Mutating a nanobody against an Enterobacteriaceae phosphoribosyltransferase

The surface covered by this nanobody centred on a strand near the end of the target chain, flanked by helices and loops. It offered exposed backbone for hydrogen bonding, hydrophobic side chains on both sides, and a basic tail. The target was a phosphoribosyltransferase from Enterobacteriaceae, or possibly one domain of it.

Target sequence: MNFVSLENMISDIRGFIPELAIHDFDLIVGIPRSGMIPAYTIGLYLNIDVTDVSSFVKNVPLQRGISREKPTSLKLPQDAKKILLVDDSYTTGKSLANTIGKIPMELRNRIVYHRQRKS

Starting nanobody: EVQLVESGGGLVQAGGFLRLSCELRGSTISDYGMAWFRQAPGKEREFVAGMLDDPYYAEFVKGRFTISRDNAKSTVYLQMSSLKPEDTAIYFCARSLPGLFSINADGMAYWGRGTQVTVSS

Folding the sequences together gives this model.
Amino acid sequence: MNFVSLENMISDIRGFIPELAIHDFDLIVGIPRSGMIPAYTIGLYLNIDVTDVSSFVKNVPLQRGISREKPTSLKLPQDAKKILLVDDSYTTGKSLANTIGKIPMELRNRIVYHRQRKS
Amino acid sequence: EVQLVESGGGLVQAGGFLRLSCELRGSTISDYGMAWFRQAPGKEREFVAGMLDDPYYAEFVKGRFTISRDNAKSTVYLQMSSLKPEDTAIYFCARSLPGLFSINADGMAYWGRGTQVTVSS
């Protein structure tokens, strides 16, 4: 079950990447724990920095390798202008109000929320 | 081919009620984010309410509006109560890109033509 489900999720994400690529996201924020797998998968495909929602809210500086750092590189996650917030829909009880409510109100207009659908 | 058709707008007195409907033709609303935005004259289009499996409301709604959906009819509703003159606007229905939800208009893929709501004092 888990191995088949993960393979299906990665295949679905690969198929979705072209639609995501046109949005010019500059940060991906995953909702731990299960939302981090699709968040990192998308980030690897699009070459976009990834952080988690707690680190985003605390504005913890993004970590990347020294060879990838540029003068124009995003340093603080809350400086991002267009953010993909990635969640997993496998757990019950999650609500948009609770999920988007984790984000400071002034930043919510920058959020595009993605709930990774079950295949 | 994909068409969103809003209906149910009109003139109503302050404190009144309206129910807006948005029918999707040529596709499905299942597994898509659906949302209502509004635009008053001279203002930018603003988010009112949206829905994946569950609803999300703009702060100014404060419990006065309820969004719901009927996937079998490919229809989304906005039940509006306790209407105020500042609710006067064109109300637009929108569907997101697959698997996405946003309170920013730029996150929407398809738009209806809108339905006018006018609330008189």

Residues are numbered sequentially along each chain, not by an antibody scheme. At the start, the binder's CDR3 ran along target strand residues I111 to H114, while its CDR2 lay against the target helix bearing L96, A97 and I100. Each design added one mutation to the template, meaning the best design up to that point. Nothing was measured in a laboratory: every structure and every outcome was computed.

1. F101I, in CDR3, was evaluated for its effect on binding, and the prediction was strongly unfavorable. The phenylalanine had rested against target L96, I100 and Y113 while pairing its backbone with that of Y113. With isoleucine, the binder could not be placed reliably. A shorter, branched side chain probably could not fill the space between helix and strand.

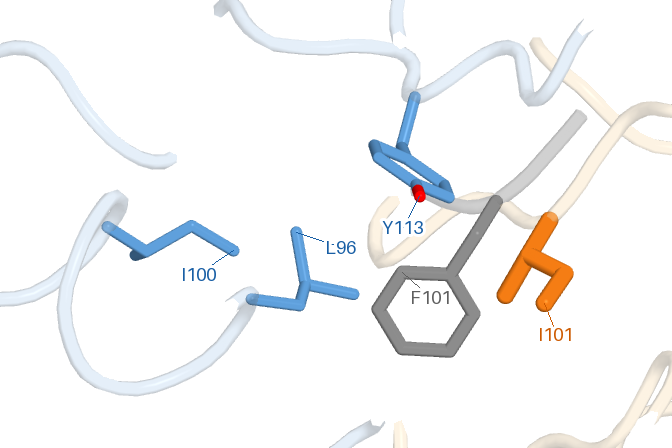
F101I with target L96, I100 and Y113, showing the old side chain in gray, the new one in orange and target residues in blue. Dashes in these pictures mark polar contacts in a single prediction; the text counts only contacts that most of the models share.

2. For L52E, in CDR2, the computed call was worse. The leucine had touched target L96 and Y113, whereas glutamate formed a salt bridge with target R115, and binder F101 lost contact with target I100. The new charge pair apparently did not repay the lost hydrophobic packing.

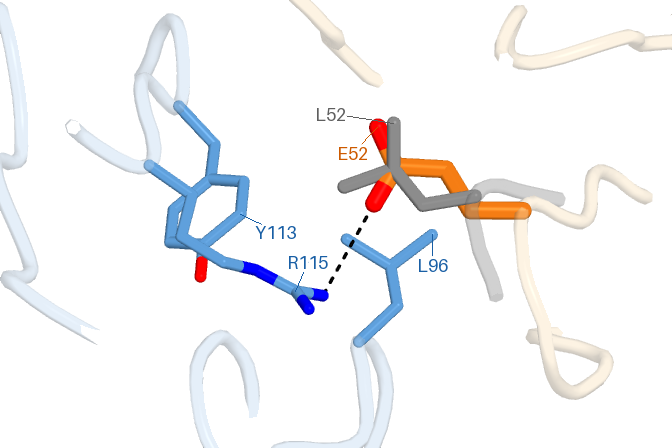
L52E with target L96, Y113 and R115.

3. Calculations indicated that P55Y, in CDR2, strongly disfavored complex formation. The proline had only grazed target L96 and A97, and the mutant gave no dependable model of the complex. Those light contacts did not explain so large an effect, though a bulky ring may have been hard to accommodate.

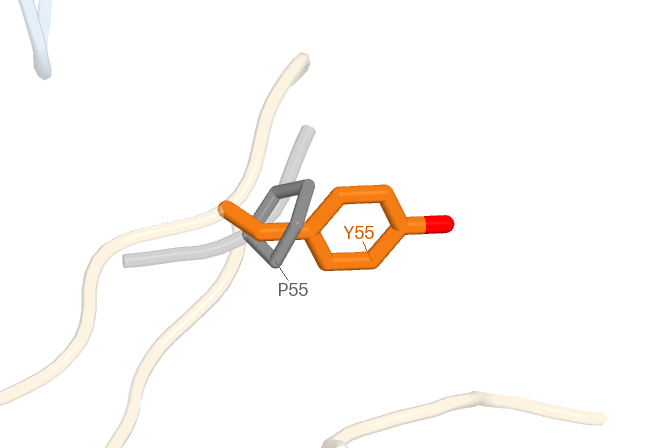
The P55Y site, with no target residue near enough to draw.

4. When M108Y was introduced into CDR3, predicted binding improved, and this design became the template. Neither side chain made a consistent target contact, and the backbone of binder G99 lost its hydrogen bond to target H114. The contacts did not explain the gain; an indirect effect on loop shape was one possibility.

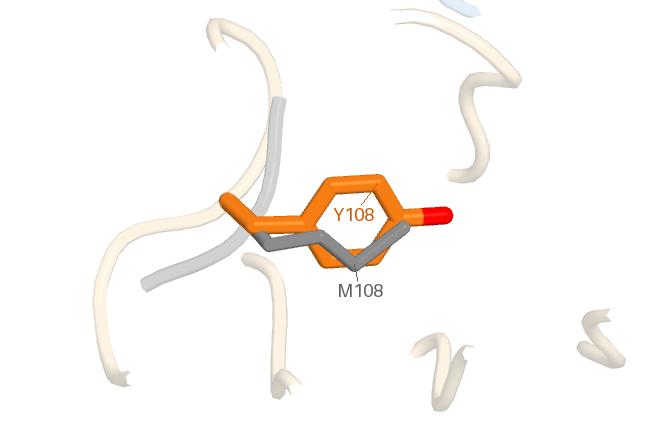
The M108Y site, with no target residue near enough to draw.

5. S102N, in CDR3, was assessed next, and the prediction was unfavorable. The serine had hydrogen-bonded to the backbone of target I111 and sat against V112, but asparagine scarcely met either. Although binder G99 regained its bond to target H114, the short hydroxyl seemed the better fit this close to the strand.

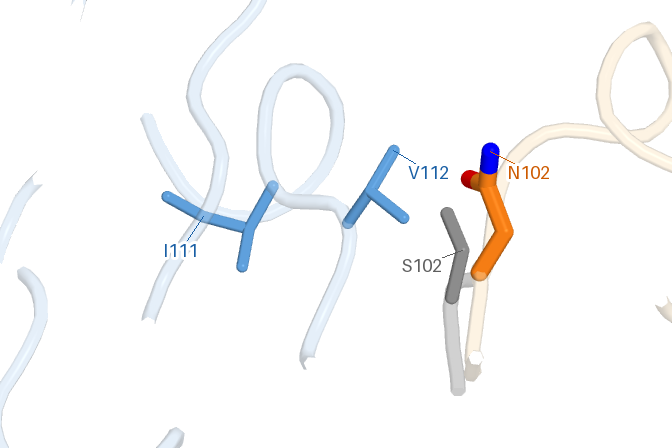
S102N with target I111 and V112.

6. For L97G, in CDR3, the computed call was better, and the mutation joined M108Y in the template. The leucine had been lying against target F16 and E19, while glycine only brushed E19. Elsewhere, D31 in the binder's CDR1 gained a salt bridge to target R115. Removing the side chain may have let the loops settle more favorably.

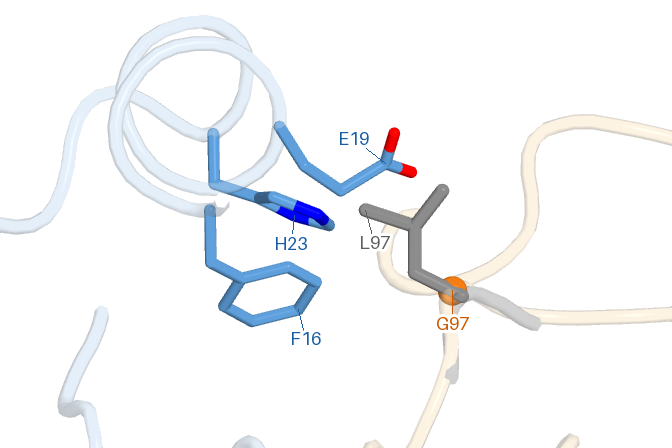
L97G with target F16, E19 and H23.

7. Calculations indicated that G99N, in CDR3, was neutral toward complex formation, so the template stood. Both residues paired their backbone with that of target R115. Asparagine added a hydrogen bond from its backbone to target H114, but binder D31 lost its salt bridge, and the two changes may have cancelled.

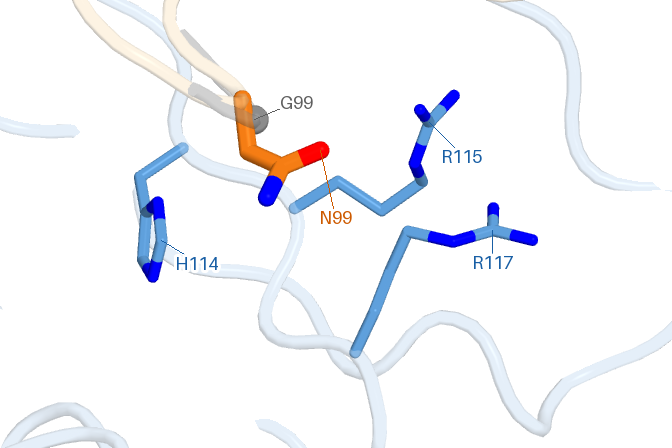
G99N with target H114, R115 and R117.

8. When D54I was introduced into CDR2, predicted binding declined sharply. The aspartate had nestled against target S95 and L96 and hydrogen-bonded to the L96 backbone. Isoleucine, whose side chain cannot make that bond, met target G93 instead. Binder Y56 also lost target L96 and A97, and binder F101 lost target I100, suggesting that the aspartate had positioned its neighbors.

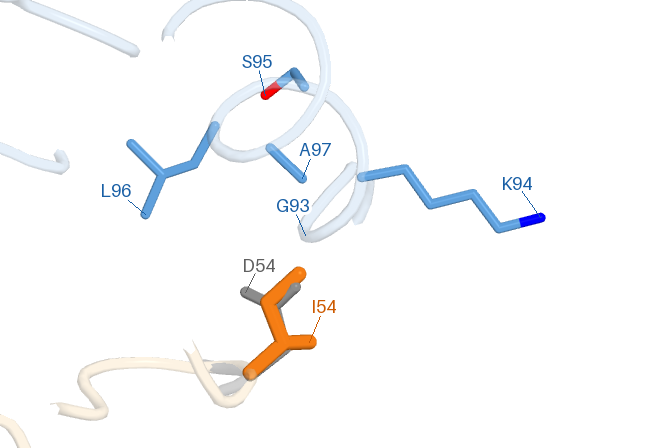
D54I with target G93, K94, S95, L96 and A97.

9. D54L was evaluated at the same position, and the prediction was strongly unfavorable. Leucine lay against target G93 and K94, without the bond to L96. Binder Y56 again parted from target L96 and A97, and binder L100 from target F16. Similar results from two differently shaped hydrophobic residues pointed to the missing polar group as the cause.

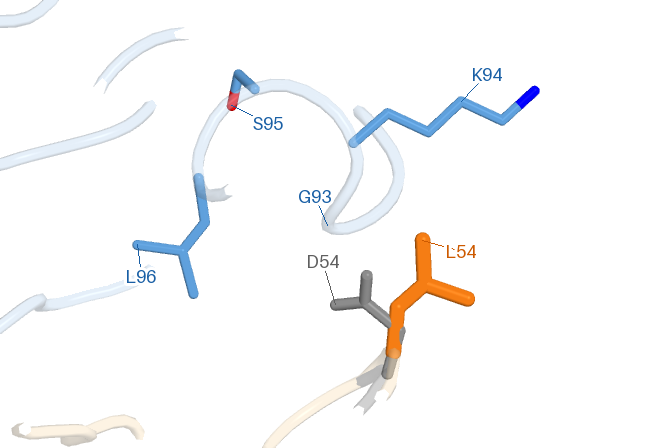
D54L with target G93, K94, S95 and L96.

10. For N104R, in CDR3, the computed call was no difference. Arginine kept the hydrogen bond to the target N109 backbone, added one to the K81 backbone, and touched K82, N109 and R110. Gains elsewhere included a salt bridge from binder D106 to target K82. However, the arginine put a positive charge near that same lysine, and binder L100 lost target V112, which perhaps offset the additions.

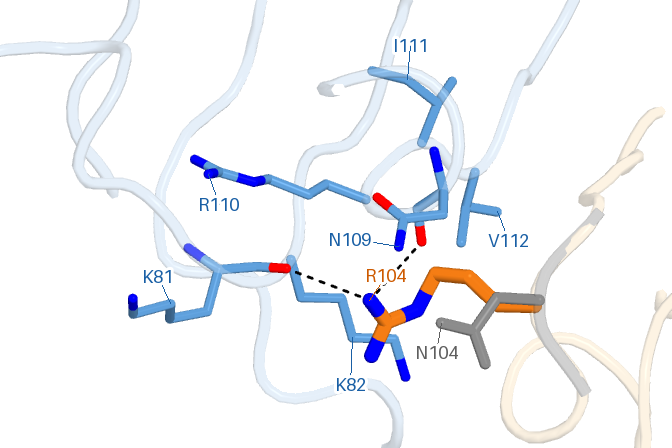
N104R with target K81, K82 and N109 to V112.

11. Calculations indicated that L100T, in CDR3, neither favored nor disfavored complex formation. The leucine had packed against target F16, V112 and H114. Threonine instead hydrogen-bonded to H114, as did the backbone of binder P98. Polar contacts apparently could stand in for hydrophobic ones here.

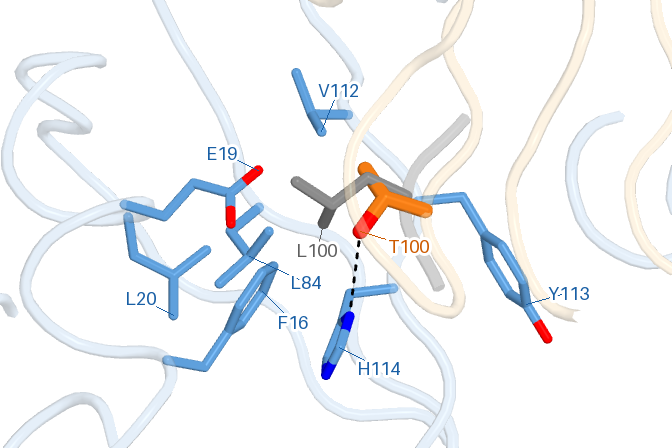
L100T with nearby target residues, including F16, V112 and H114.

12. When P98G was introduced into CDR3, predicted binding held steady. The proline had leaned on target F16, E19 and R117, while glycine only skimmed the first two. Target R115 lost its bonds to binder D31 and G99 but paired with binder D54, and binder L100 reached target H23. This rearrangement may have absorbed the loss.

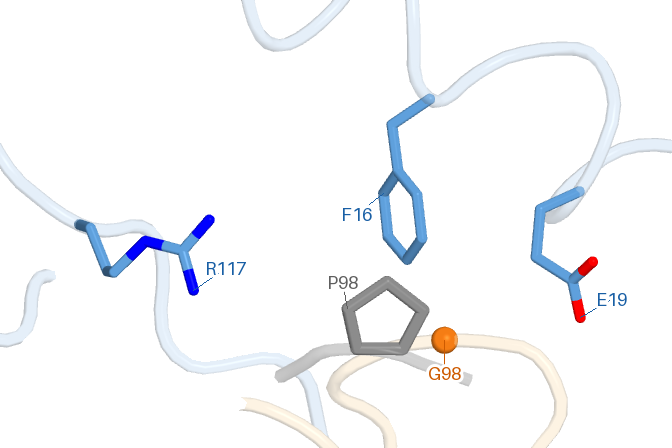
P98G with target F16, E19 and R117.

13. D106S, in CDR3, was assessed for its effect on binding, and the prediction was neutral. The aspartate had made only glancing contact with target H23 and K82, and serine stayed at the fringe of K82. The position seemed to contribute little.

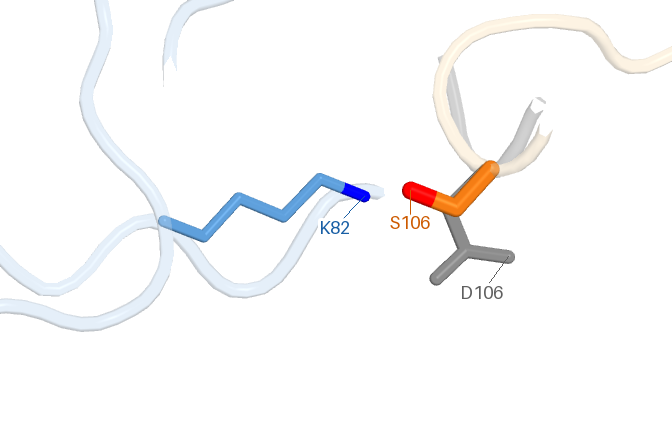
D106S with target K82.

14. For G99L, in CDR3, the computed call was better, and it entered the template alongside M108Y and L97G. Leucine kept the backbone pairing with target R115, added a backbone hydrogen bond to H114, and lay against R115 and R117. Asparagine had made the same hydrogen bonds without benefit. The gain therefore plausibly came from packing along the arginines' hydrocarbon stems while preserving binder D31's salt bridge.

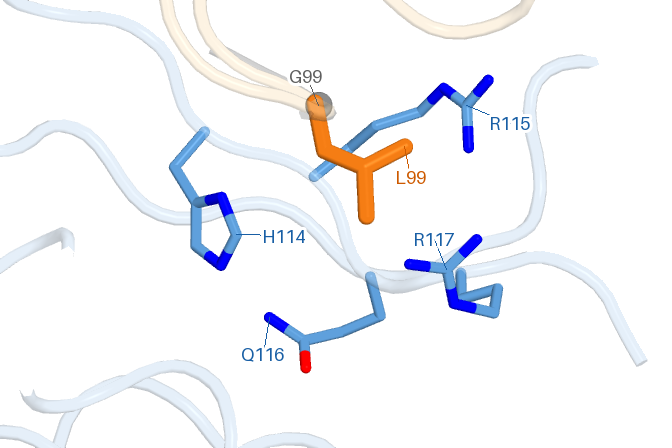
G99L with target H114, R115, Q116 and R117.

15. Calculations indicated that Y56H, in CDR2, strongly disfavored complex formation. The tyrosine had spanned target L96, A97 and I100, but histidine reached only L96. Binder D54 lost its contact with target S95 and its bond to L96, and binder D31 lost its salt bridge. Despite new contacts from binder L99 and L100, the smaller, more polar ring seemed to cover the helix too poorly.

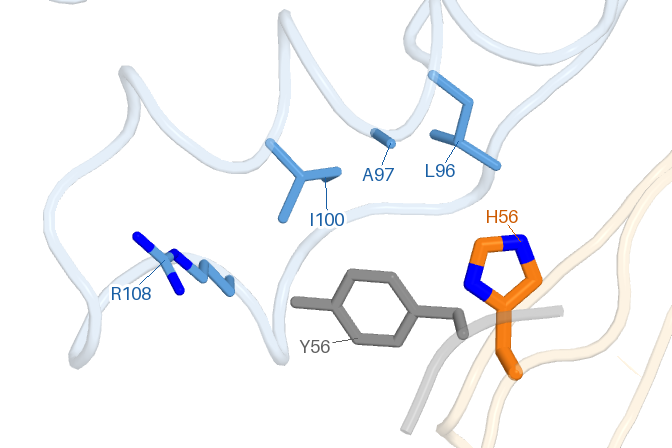
Y56H with target L96, A97, I100 and R108.

16. When P55A was introduced into CDR2, predicted binding stayed about the same. Proline and alanine both just grazed target L96. Set beside P55Y, this suggested that the earlier penalty had come from tyrosine's bulk more than from the loss of proline.

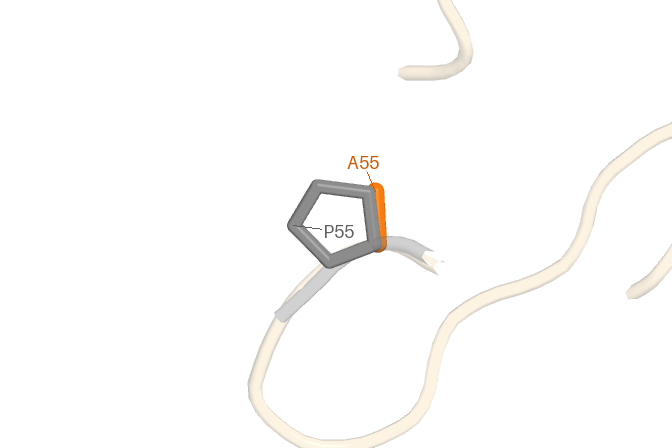
The P55A site, with no target residue near enough to draw.

17. I103F, in CDR3, was evaluated, and its predicted effect was unfavorable. The isoleucine had rested on target R108 and N109, whereas phenylalanine turned to target I100. Binder Y56 gained a hydrogen bond to the target A97 backbone, but binder D54 lost its hold on target S95 and its bond to L96, and binder D31's salt bridge broke. The larger ring may have nudged CDR2 out of position.

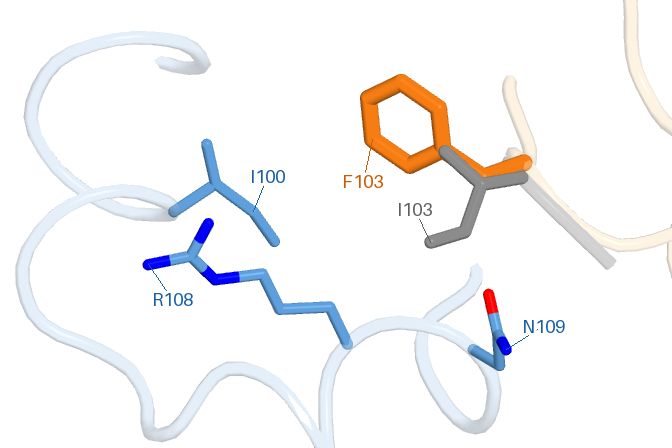
I103F with target I100, R108 and N109.

18. For D53F, in CDR2, the computed call was no difference. The aspartate had formed salt bridges with target R115 and K118, while phenylalanine lay against R115 and R117. Binder D31 traded its salt bridge for contact with target R117, and binder L99 lost its backbone pairing. Aromatic rings associate well with arginine, which may have compensated.

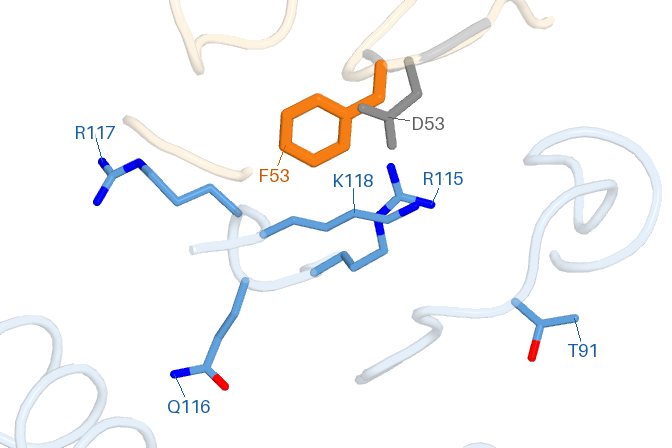
D53F with target T91 and R115 to K118.

19. Calculations indicated that F101Y, in CDR3, strongly disfavored complex formation. Tyrosine kept the packing and backbone bond with target Y113 but lost target L96 and I100. Binder D54's hydrogen bond and binder D31's salt bridge also disappeared, despite new contacts from binder L100 and N104. The added hydroxyl was probably unwelcome in this snug hydrophobic site.

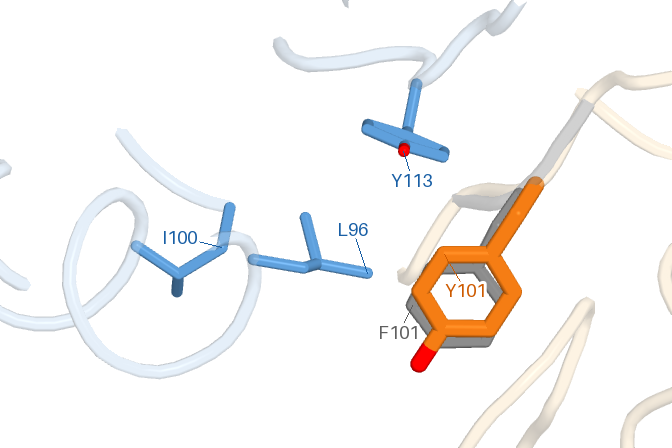
F101Y with target L96, I100 and Y113.

The best design overall was design 14, which carried L97G, G99L and M108Y. Its interface was modelled with confidence, and it was predicted to bind far better than the starting nanobody.

Final nanobody: EVQLVESGGGLVQAGGFLRLSCELRGSTISDYGMAWFRQAPGKEREFVAGMLDDPYYAEFVKGRFTISRDNAKSTVYLQMSSLKPEDTAIYFCARSGPLLFSINADGYAYWGRGTQVTVSS

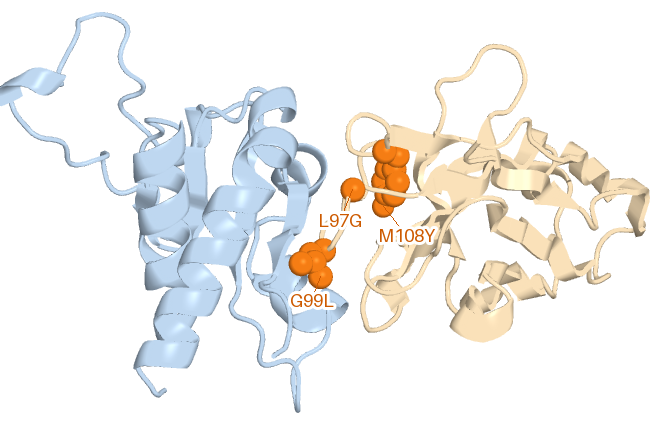
The final complex, with the target in pale blue, the binder in pale orange and the side chains changed by L97G, G99L and M108Y as orange spheres.

The predictions favored a binder that held the target's L96 to I100 helix and the neighboring strand together. On the binder, that meant phenylalanine at 101, tyrosine at 56 and leucine at 52 for the hydrophobic patch, with aspartate at 54 bonding to the target backbone. Further along CDR3, they preferred a small hydroxyl at 102 and isoleucine over an aromatic ring at 103. The predicted gains came from leucine at binder position 99 against the target's arginines, glycine at 97, and tyrosine at 108, the last for reasons the contacts did not reveal.

Binder positions 53, 98, 100, 104 and 106 each tolerated the one substitute tried, so more contacts or salt bridges did not by themselves mark a better design. The changes the predictions most strongly advised against were hydrophobic replacement of binder D54, a bulky ring at 55, histidine at 56, and even conservative substitution of F101.